Student: A tryptophan on a strand marks this site, beside a helix bearing a cysteine and a proline. The target is a bacterial stress-response A/B barrel domain-containing protein.

Target sequence: MVRNLAYLVIGTFLFSGCLSFHETKREIEDEPAVVNKIQQDKKPPLVLRHVVLFRFKEGTTNQQIREFENAFCSIPSKISAIYDFEWGTNTSIEDRSDGFTHCFMLTFLSEADRAQYIPHPAHKELGSMFQPYLDKVLVIDYWAKP

Starting three-helix minibinder: MFEEIREVIEEKAGDDPELYEALRERYEEYRERYESSGSPEERAFALNRIMRLLRLLFRYVRRQQQ

Computed backbone of the complex, before any changes:
């Protein structure tokens, strides 16, 4: 019973789009040794979300896109000011995406942490490497309670 | 990218053998899933799980500095 329920929840989680509540609970349960070390960690009262959407130029190859994904995903290992990092490819069905295929959401604890990120050499290198392949970049920053 | 992430895990968690081993095992599982994936969605899933491990690690490191 429990094994079958766990498989169903995993499958539903990937397709349903009801991610915030289930993902948070599964995050705690999926990594027990790590979670036990972190579970006493207090959530910050307020965080700064930095959401970046990407649209690639026509003719950008799948290999070039994969290289971009990997390069951006290496950024959290190089810039400790990043409190949280999440990304995905667009699966919206409402036909309102204007060709944007990728979303990266970074979380900072403060404006000062964001200020460390923006000029950081690793961030600048990412930009210079991939600017030629990018058609448009949209950025939205906002304060949130996590 | 993967080698850099593995090095960060070792650097930041190496002094805690239980934490390090847990992070390393999960990292290698997700890395294998990424390398065997056949779709962009499966690659994003695997990378997000690896990024979650880094998120947990950095929260651990931040707590030790308090």
């Amino acid at each position: 019973m429990v094994r079958n329920l766990a498989y169903l929840v995993i499958g539903t989680f990937l397709f349903s789009g009801c991610l915030s509540f289930h993902e948070t609970k599964r995050e705690i349960e999926d990594e027990p040794a790590v979670v036990n070390k972190i579970q006493q960690d207090k959530k910050p009262p307020l965080v700064l979300r930095h959401v970046v959407l990407f649209r690639f130029k026509e003719g950008t190859t799948n290999q070039q896109i994969r290289e971009f994904e990997n390069a951006f995903c290496s950024i959290p290992s190089k810039i400790s000011a990043i409190y949280d990092f999440e990304w995905g490819t667009n699966t919206s069905i409402e036909d309102r995406s204007d060709g944007f295929t990728h979303c990266f959401m970074l979380t900072f604890l403060s404006e000062a942490d964001r200020a460390q990120y923006i000029p950081h050499p690793a961030h600048k290198e990412l930009g210079s490497m991939f600017q030629p392949y990018l058609d448009k970049v949209l950025v939205i920053d906002y304060w949130a309670k996590p | 990218m993967f080698e850099e992430i593995r090095e960060v895990i070792e650097e930041k968690a190496g002094d805690d053998p239980e934490l390090y081993e847990a992070l390393r095992e999960r990292y290698e599982e997700y890395r294998e899933r990424y390398e065997s994936s056949g779709s962009p969605e499966e690659r994003a899933f695997a990378l997000n799980r690896i990024m979650r491990l880094l998120r947990l690690l950095f929260r651990y490191v931040r707590r030790q500095q308090q």

How should I read the outcomes?

Tutor: Every structure and binding effect here is computed, not measured. Each trial mutates the template, meaning the best binder so far.

Student: The first trial combines Ala22Leu in helix 2 with Arg43Tyr and Arg55Met in helix 3. Ala22 grazes target Ala33 and Val34, Arg43 lies against target Arg66, and Arg55 forms a salt bridge with target Asp84. What happens?

Tutor: The set is expected to enhance affinity greatly and becomes the template. Leu22 meets target Ala33 and Lys37, Tyr43 rests on target Arg66, and Met55 covers target Pro76, Asp84 and Phe85. Added nonpolar contact may help, though no mutation can be credited alone.

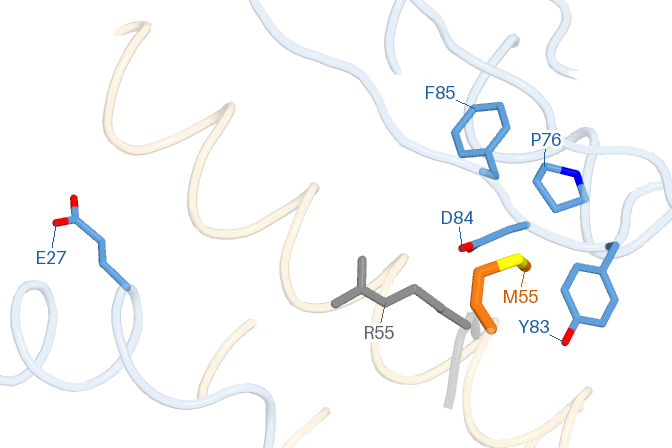
Arg55Met, with the old side chain gray, the new one orange, and target residues including Pro76, Asp84 and Phe85 blue. Each close-up shows one of several predicted models, with close polar atoms joined by dashes; the text follows the consensus of the predictions, so the two can differ.

Student: What about Phe58Tyr with Arg63Leu? Phe58 touches target Pro76 and Ser77, while Arg63 hydrogen-bonds to the target backbone at Ile38 and Gln40.

Tutor: They are expected to reduce affinity. Tyr58 keeps only Pro76, and Leu63 lies against target Gln40 and Asp41. Losing the hydrogen bonds or the serine contact could be responsible.

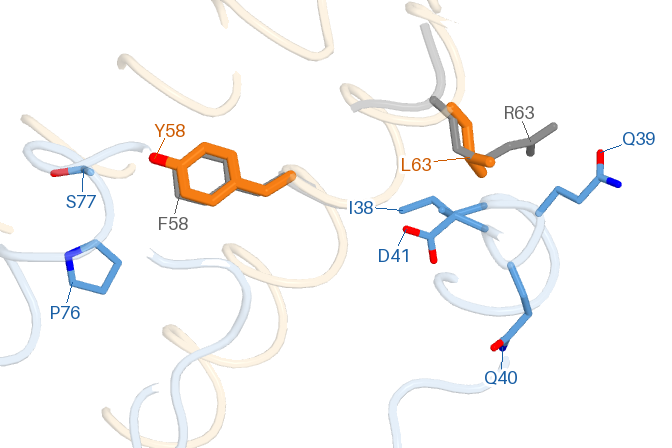
Arg63Leu and Phe58Tyr with target Ile38, Gln40, Pro76 and Ser77.

Student: And Tyr43Arg with Phe58Trp, changing the residues against target Arg66 and against target Pro76 and Ser77?

Tutor: This pair is expected to enhance affinity, so both are carried forward. Trp58 hydrogen-bonds to the backbone of Pro76 and touches target Ser80, while Arg43 again faces a like charge. The indole offers a donor that phenylalanine lacks, a plausible but unisolated benefit.

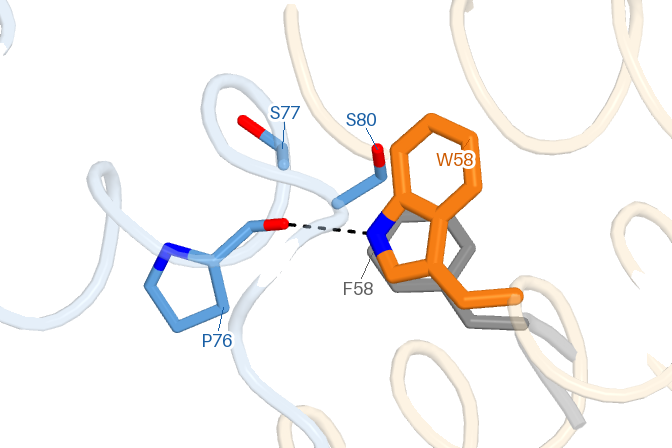
Phe58Trp with target Pro76, Ser77 and Ser80.

Student: Next come Arg26Gln, Phe45Trp and Leu56Met. Binder Arg26 pairs with target Glu31, Phe45 touches target Glu27, and Leu56 nestles among target Glu31, Val34, Val35 and Ile38.

Tutor: Together they are expected to reduce affinity. Gln26 touches Glu31 without a salt bridge, Trp45 meets target Ile28, and Met56 retains only Val34. Poorer coverage of that nonpolar patch may contribute.

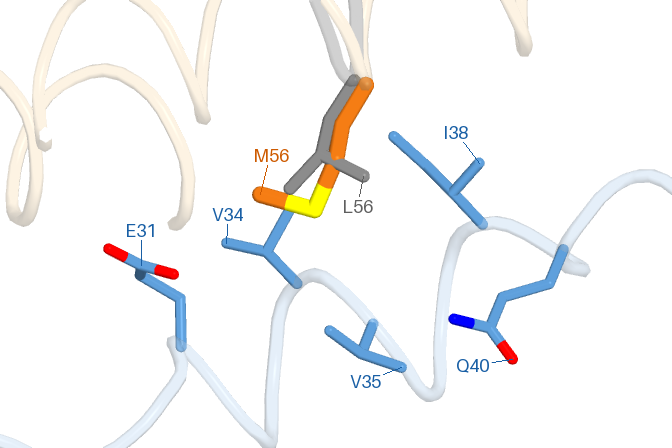
Leu56Met with target Glu31, Val34, Val35 and Ile38.

Student: Binder Arg43 sits near the positive charge of target Arg66. What does Arg43Leu do alone?

Tutor: It is expected to reduce affinity sharply. Leucine rests against Arg66 and removes the apparent repulsion, so the contacts don't explain the loss.

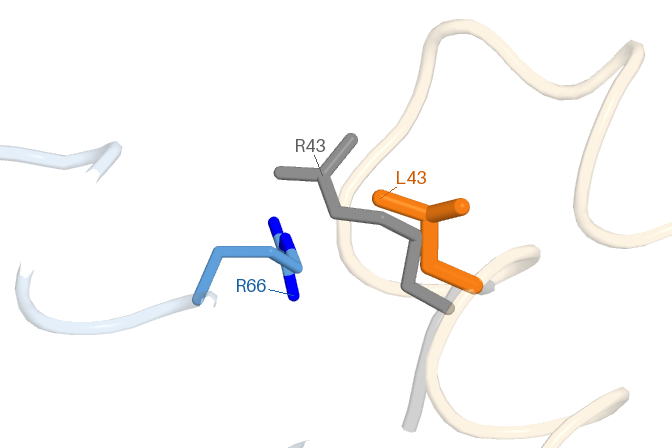
Arg43Leu beside target Arg66.

Student: How about Leu19Ala and Leu47Glu? Leu19, in helix 2, contacts target Lys37 and Ile38; Leu47, in helix 3, contacts target Cys73 and Trp87.

Tutor: They are expected to reduce affinity greatly, and the binder cannot be placed reliably. Burying a charge against nonpolar residues is probably costly, as may be shortening Leu19.

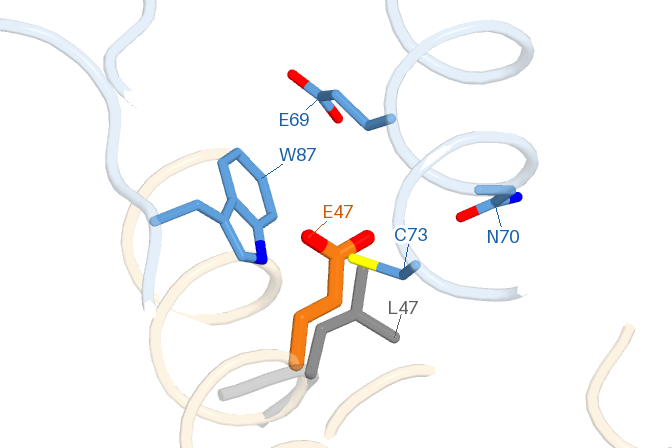
Leu47Glu, laid onto the earlier design's pose, with target Cys73 and Trp87.

Student: Binder Met51 lies against target Cys73, Pro76 and Phe85. What follows from Met51Asn?

Tutor: Predicted affinity is about the same, and the template stays. Asn51 hydrogen-bonds to the backbone of Cys73 and still touches the other two. That bond may offset packing lost here and elsewhere.

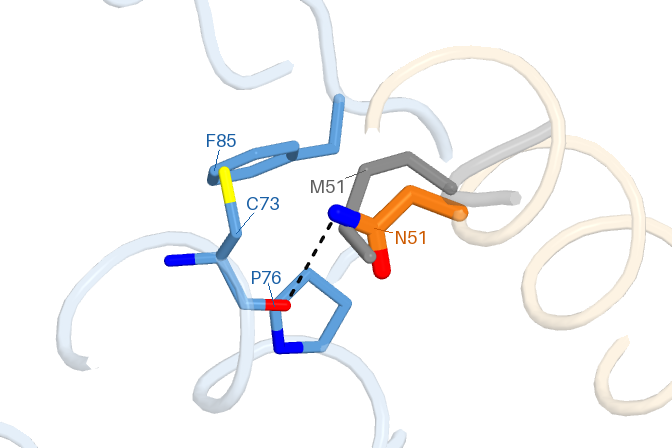
Met51Asn with target Cys73, Pro76 and Phe85.

Student: And Met55Leu, one turn along, where methionine touches target Pro76, Ile82 and Asp84?

Tutor: That swap is expected to reduce affinity severely, leaving no trustworthy model of the complex. Both side chains are nonpolar, so methionine's reach and unbranched shape probably matter.

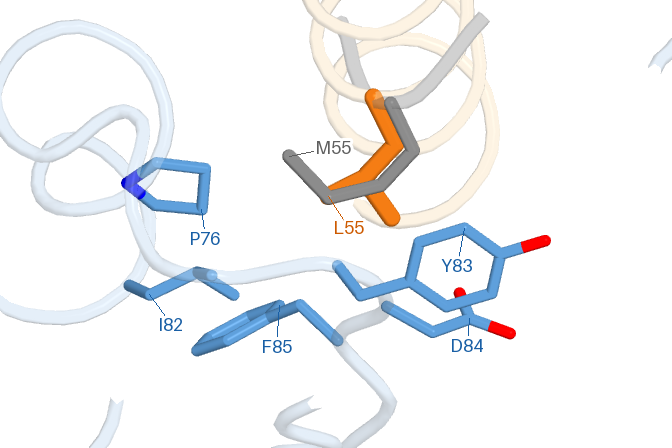
Met55Leu with target Pro76, Ile82 and Asp84.

Student: What of Val8Leu with Arg63Leu? Val8, in helix 1, grazes target Ser77. Arg63 bonds to the target backbone at Ile38 and Gln39 and pairs with target Asp41.

Tutor: Little change in affinity is expected, and neither is kept. Leu8 meets Ser77, and Leu63 touches Ile38 and Asp41. The binder shifts, losing salt bridges to target Lys37 and Lys78 but gaining one to target Glu27, so gains and losses may cancel.

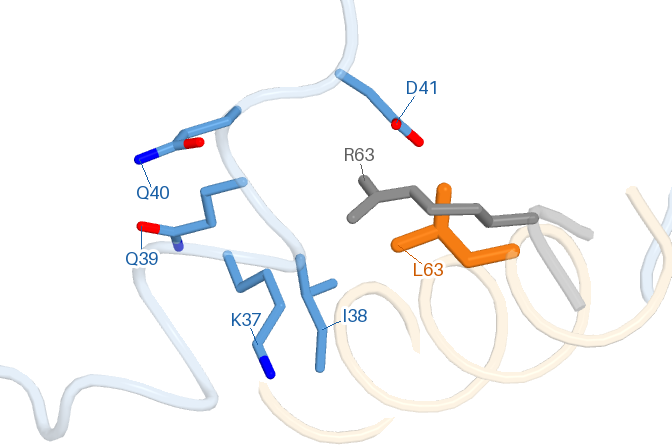
Arg63Leu with target Ile38, Gln39 and Asp41.

Student: Binder Leu22 touches target Ala33 and Lys37. Does Leu22Ile matter?

Tutor: Expected affinity holds roughly steady, and leucine stays. Ile22 keeps Ala33 and trades Lys37 for target Val34, apparently an even exchange.

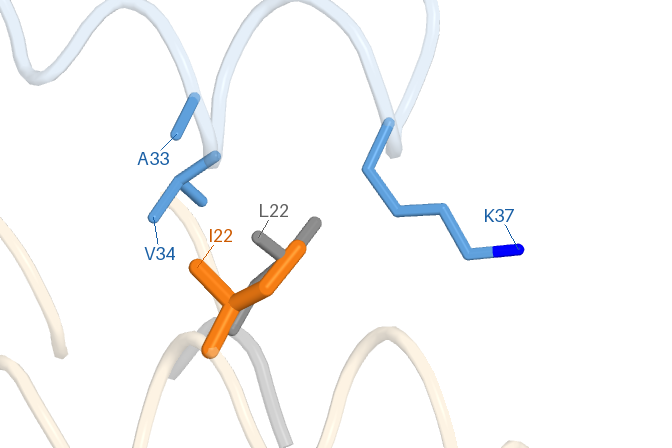
Leu22Ile with target Ala33, Val34 and Lys37.

Student: Now take Val8His, Leu47Val and Arg49His. Val8 skims target Ser77, Leu47 contacts target Cys73 and Trp87, and Arg49 engages target Glu31 and the backbone of target Glu29.

Tutor: The combination is expected to reduce affinity. His8 bonds to the backbone of Ser77, Val47 keeps both partners, and His49 meets target Ile28 instead. Lost polar links may explain it, including those of Arg49 and the bridge from binder Glu4 to target Lys78.

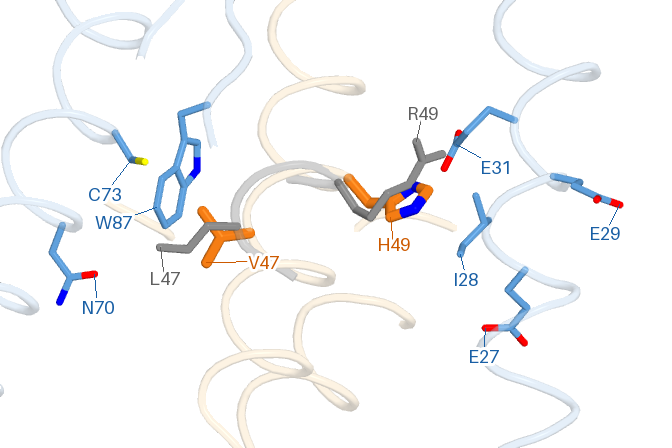
Arg49His and Leu47Val with target Ile28, Glu31, Cys73 and Trp87.

Student: What about Glu4Arg and Ala44Ser? Glu4 makes that bridge to target Lys78, and Ala44 sits on target Trp87.

Tutor: These are expected to reduce affinity. Arg4 only brushes target Ser77, while Ser44 stays on Trp87. Either the charge reversal or a hydroxyl beside the ring could be unfavorable.

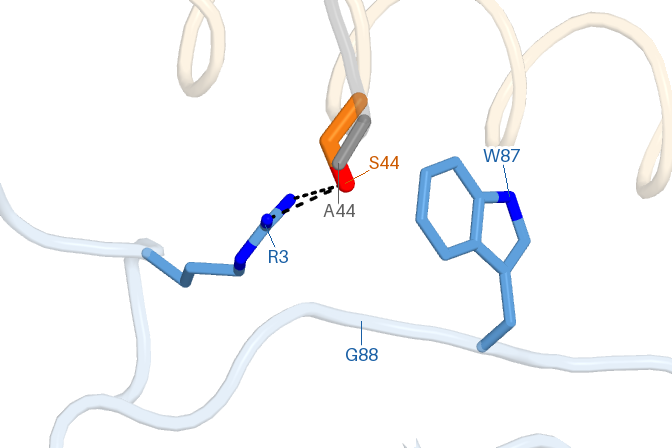
Ala44Ser with target Trp87 and Gly88.

Student: And Glu29Met with Leu56Lys? Binder Glu29 pairs with target Arg26, and Leu56 covers target Glu31, Val34, Val35 and Ile38.

Tutor: The pair is expected to reduce affinity. Met29 has no stable partner, Lys56 keeps only Val35, and binder Arg26 and Tyr30 lose their links to Glu31. Lysine probably suits this largely nonpolar patch poorly, though the lost salt bridges may also count.

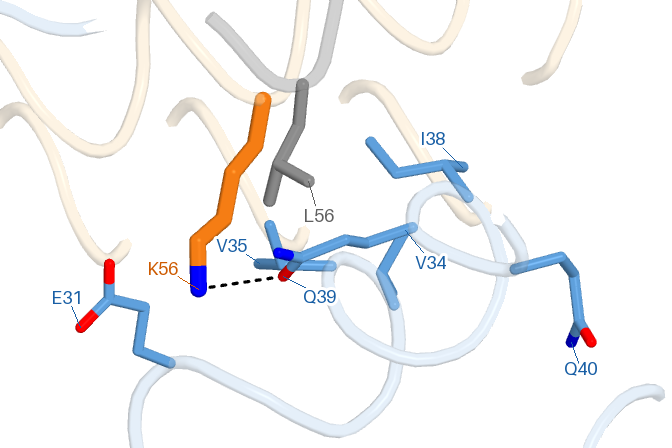
Leu56Lys with target Glu31, Val34, Val35 and Ile38.

Student: How do Glu41Gln and Arg52Trp fare? Glu41 makes no lasting target contact, while Arg52 pairs with target Asp30.

Tutor: They are expected to reduce affinity drastically, and no dependable binding arrangement emerges. Replacing a salt bridge with a bulky ring seems the likelier cause.

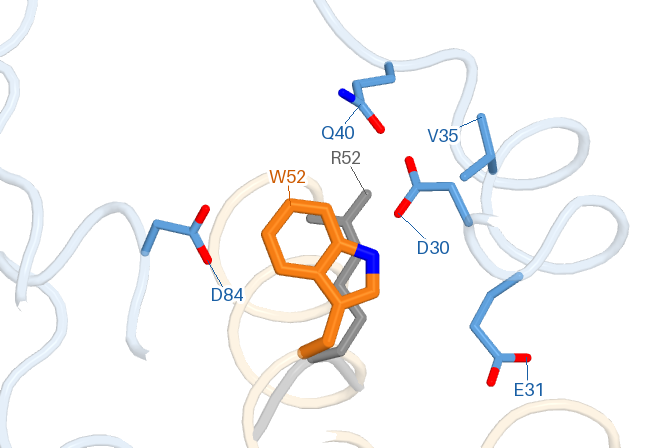
Arg52Trp, laid onto the earlier design's pose, with target Asp30 and Glu31.

Student: What does Leu47Phe do alone, where leucine meets target Cys73 and Trp87?

Tutor: It is expected to reduce affinity greatly, with the binder's placement left uncertain. The space there may not accommodate a rigid aromatic ring.

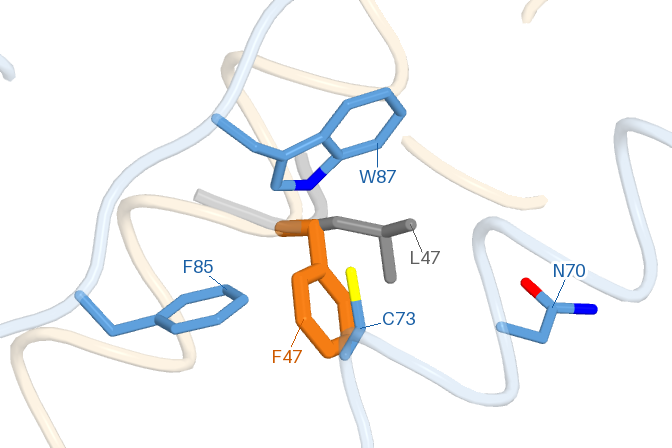
Leu47Phe with target Cys73, Phe85 and Trp87.

Student: Binder Leu54 rests on target Pro76 and Ser77. What about Leu54Val?

Tutor: Valine is expected to enhance affinity and joins the template. It keeps both partners, while binder Arg59 and Arg63 lose some packing. A smaller side chain may seat more comfortably, but the contacts don't establish why.

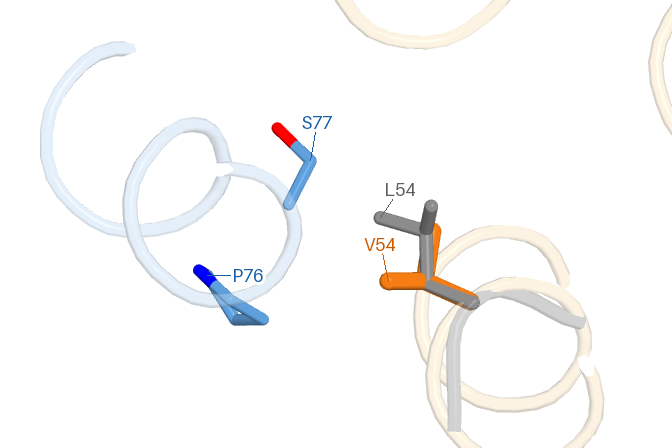
Leu54Val with target Pro76 and Ser77.

Student: Consider Leu47Tyr, Trp58Leu and Arg59Gly. Leu47 touches target Cys73 and Trp87, Trp58 engages target Pro76, Ser77 and Ser80, and Arg59 grazes target Ile38, Tyr83 and Asp84.

Tutor: This set is expected to reduce affinity steeply. Tyr47 bonds to the backbone of Cys73 and adds target Phe85, but the binder shifts, its Met51 loses contacts, and Leu58 and Gly59 hold nothing steadily. Crowding, the missing indole and glycine's weak helix preference could all contribute.

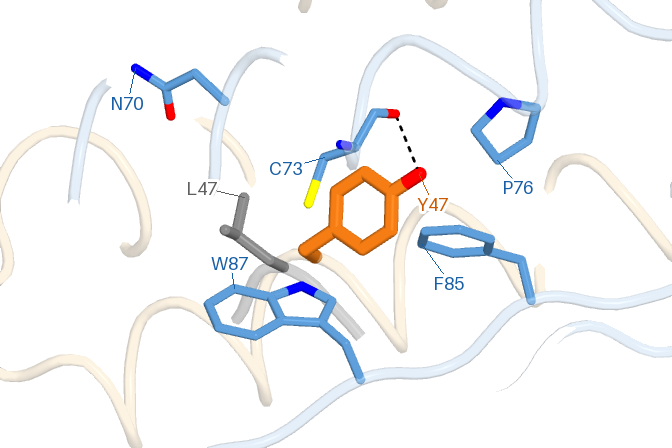
Leu47Tyr with target Cys73, Phe85 and Trp87.

Student: And Ala44Glu with Met55Arg? Ala44 touches target Trp87, and Met55 touches target Pro76, Ile82 and Asp84.

Tutor: They are expected to reduce affinity strongly. Glu44 adds hydrogen bonds to target Thr89, and Arg55 pairs with Asp84. However, Arg55 gives up Pro76 and Ile82, and binder Asn48 loses packing against Trp87, suggesting that the polar gains cannot repay the lost fit.

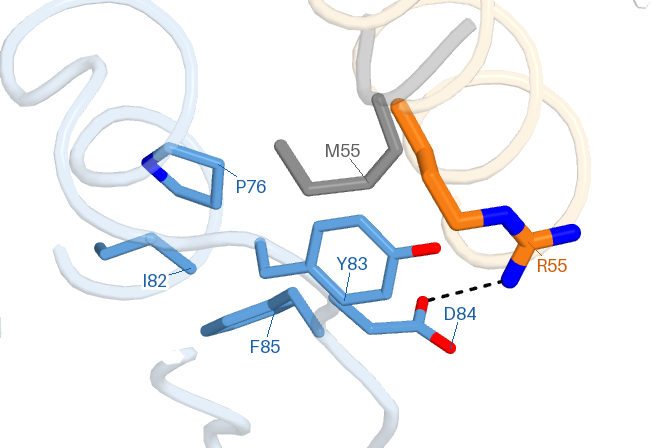
Met55Arg with target Pro76, Ile82 and Asp84.

Student: What about Arg33His, Arg49Tyr and Leu56His? Arg33 has no regular partner, Arg49 pairs with target Glu31, and Leu56 covers the patch around target Val34.

Tutor: The three are expected to reduce affinity greatly. The binder moves, with His33 grazing target Ser20, Tyr49 meeting target Ile28, and His56 bonding to target Glu29 while touching target Ile38 and Gln39. Losing the salt bridge and valine contacts probably contributes.

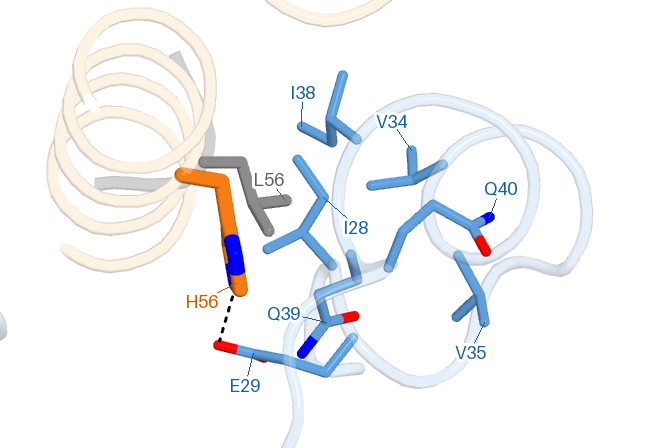
Leu56His with target Glu29, Val34, Ile38 and Gln39.

Student: Which design is best overall?

Tutor: The one carrying Ala22Leu, Leu54Val, Arg55Met and Phe58Trp, with Arg43 restored. Its interface is confidently modelled, and these mutations together are expected to enhance affinity greatly over the start.

Final sequence: MFEEIREVIEEKAGDDPELYELLRERYEEYRERYESSGSPEERAFALNRIMRLVMLLWRYVRRQQQ

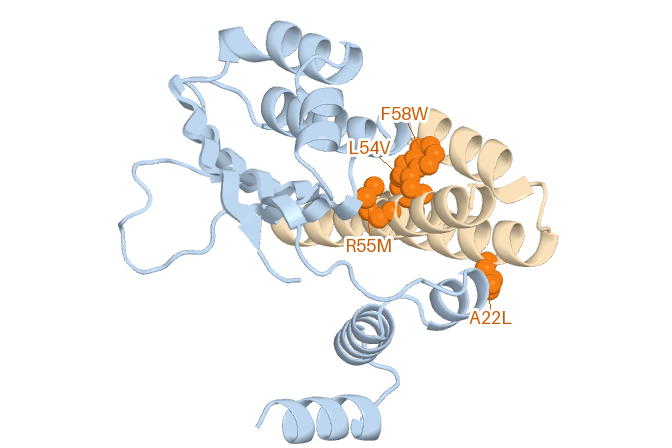
The final complex, with the target pale blue, the binder pale orange, and side chains that differ from the start as orange spheres.

Student: So what does this target want from a binder?

Tutor: The predictions favor a closely fitted nonpolar face on helix 3. Single mutations support Leu47 against target Cys73 and Trp87, compact Val54 and flexible Met55 around target Pro76, and Arg43 despite its like-charged neighbor. Combined mutations suggest small Ala44 on target Trp87, Leu56 on the target's Val34, Val35 and Ile38 patch, and Trp58 donating a hydrogen bond to the target backbone.

Around that face, they favor keeping binder Arg26, Arg49 and Arg52 near target Asp30 and Glu31, and binder Glu4 near target Lys78. Binder position 22 tolerates isoleucine, and 51 tolerates asparagine. They argue against aromatic or charged residues at 47, leucine at 43 or 55, and exchanging the nonpolar contacts at 55 or 56 for polar ones.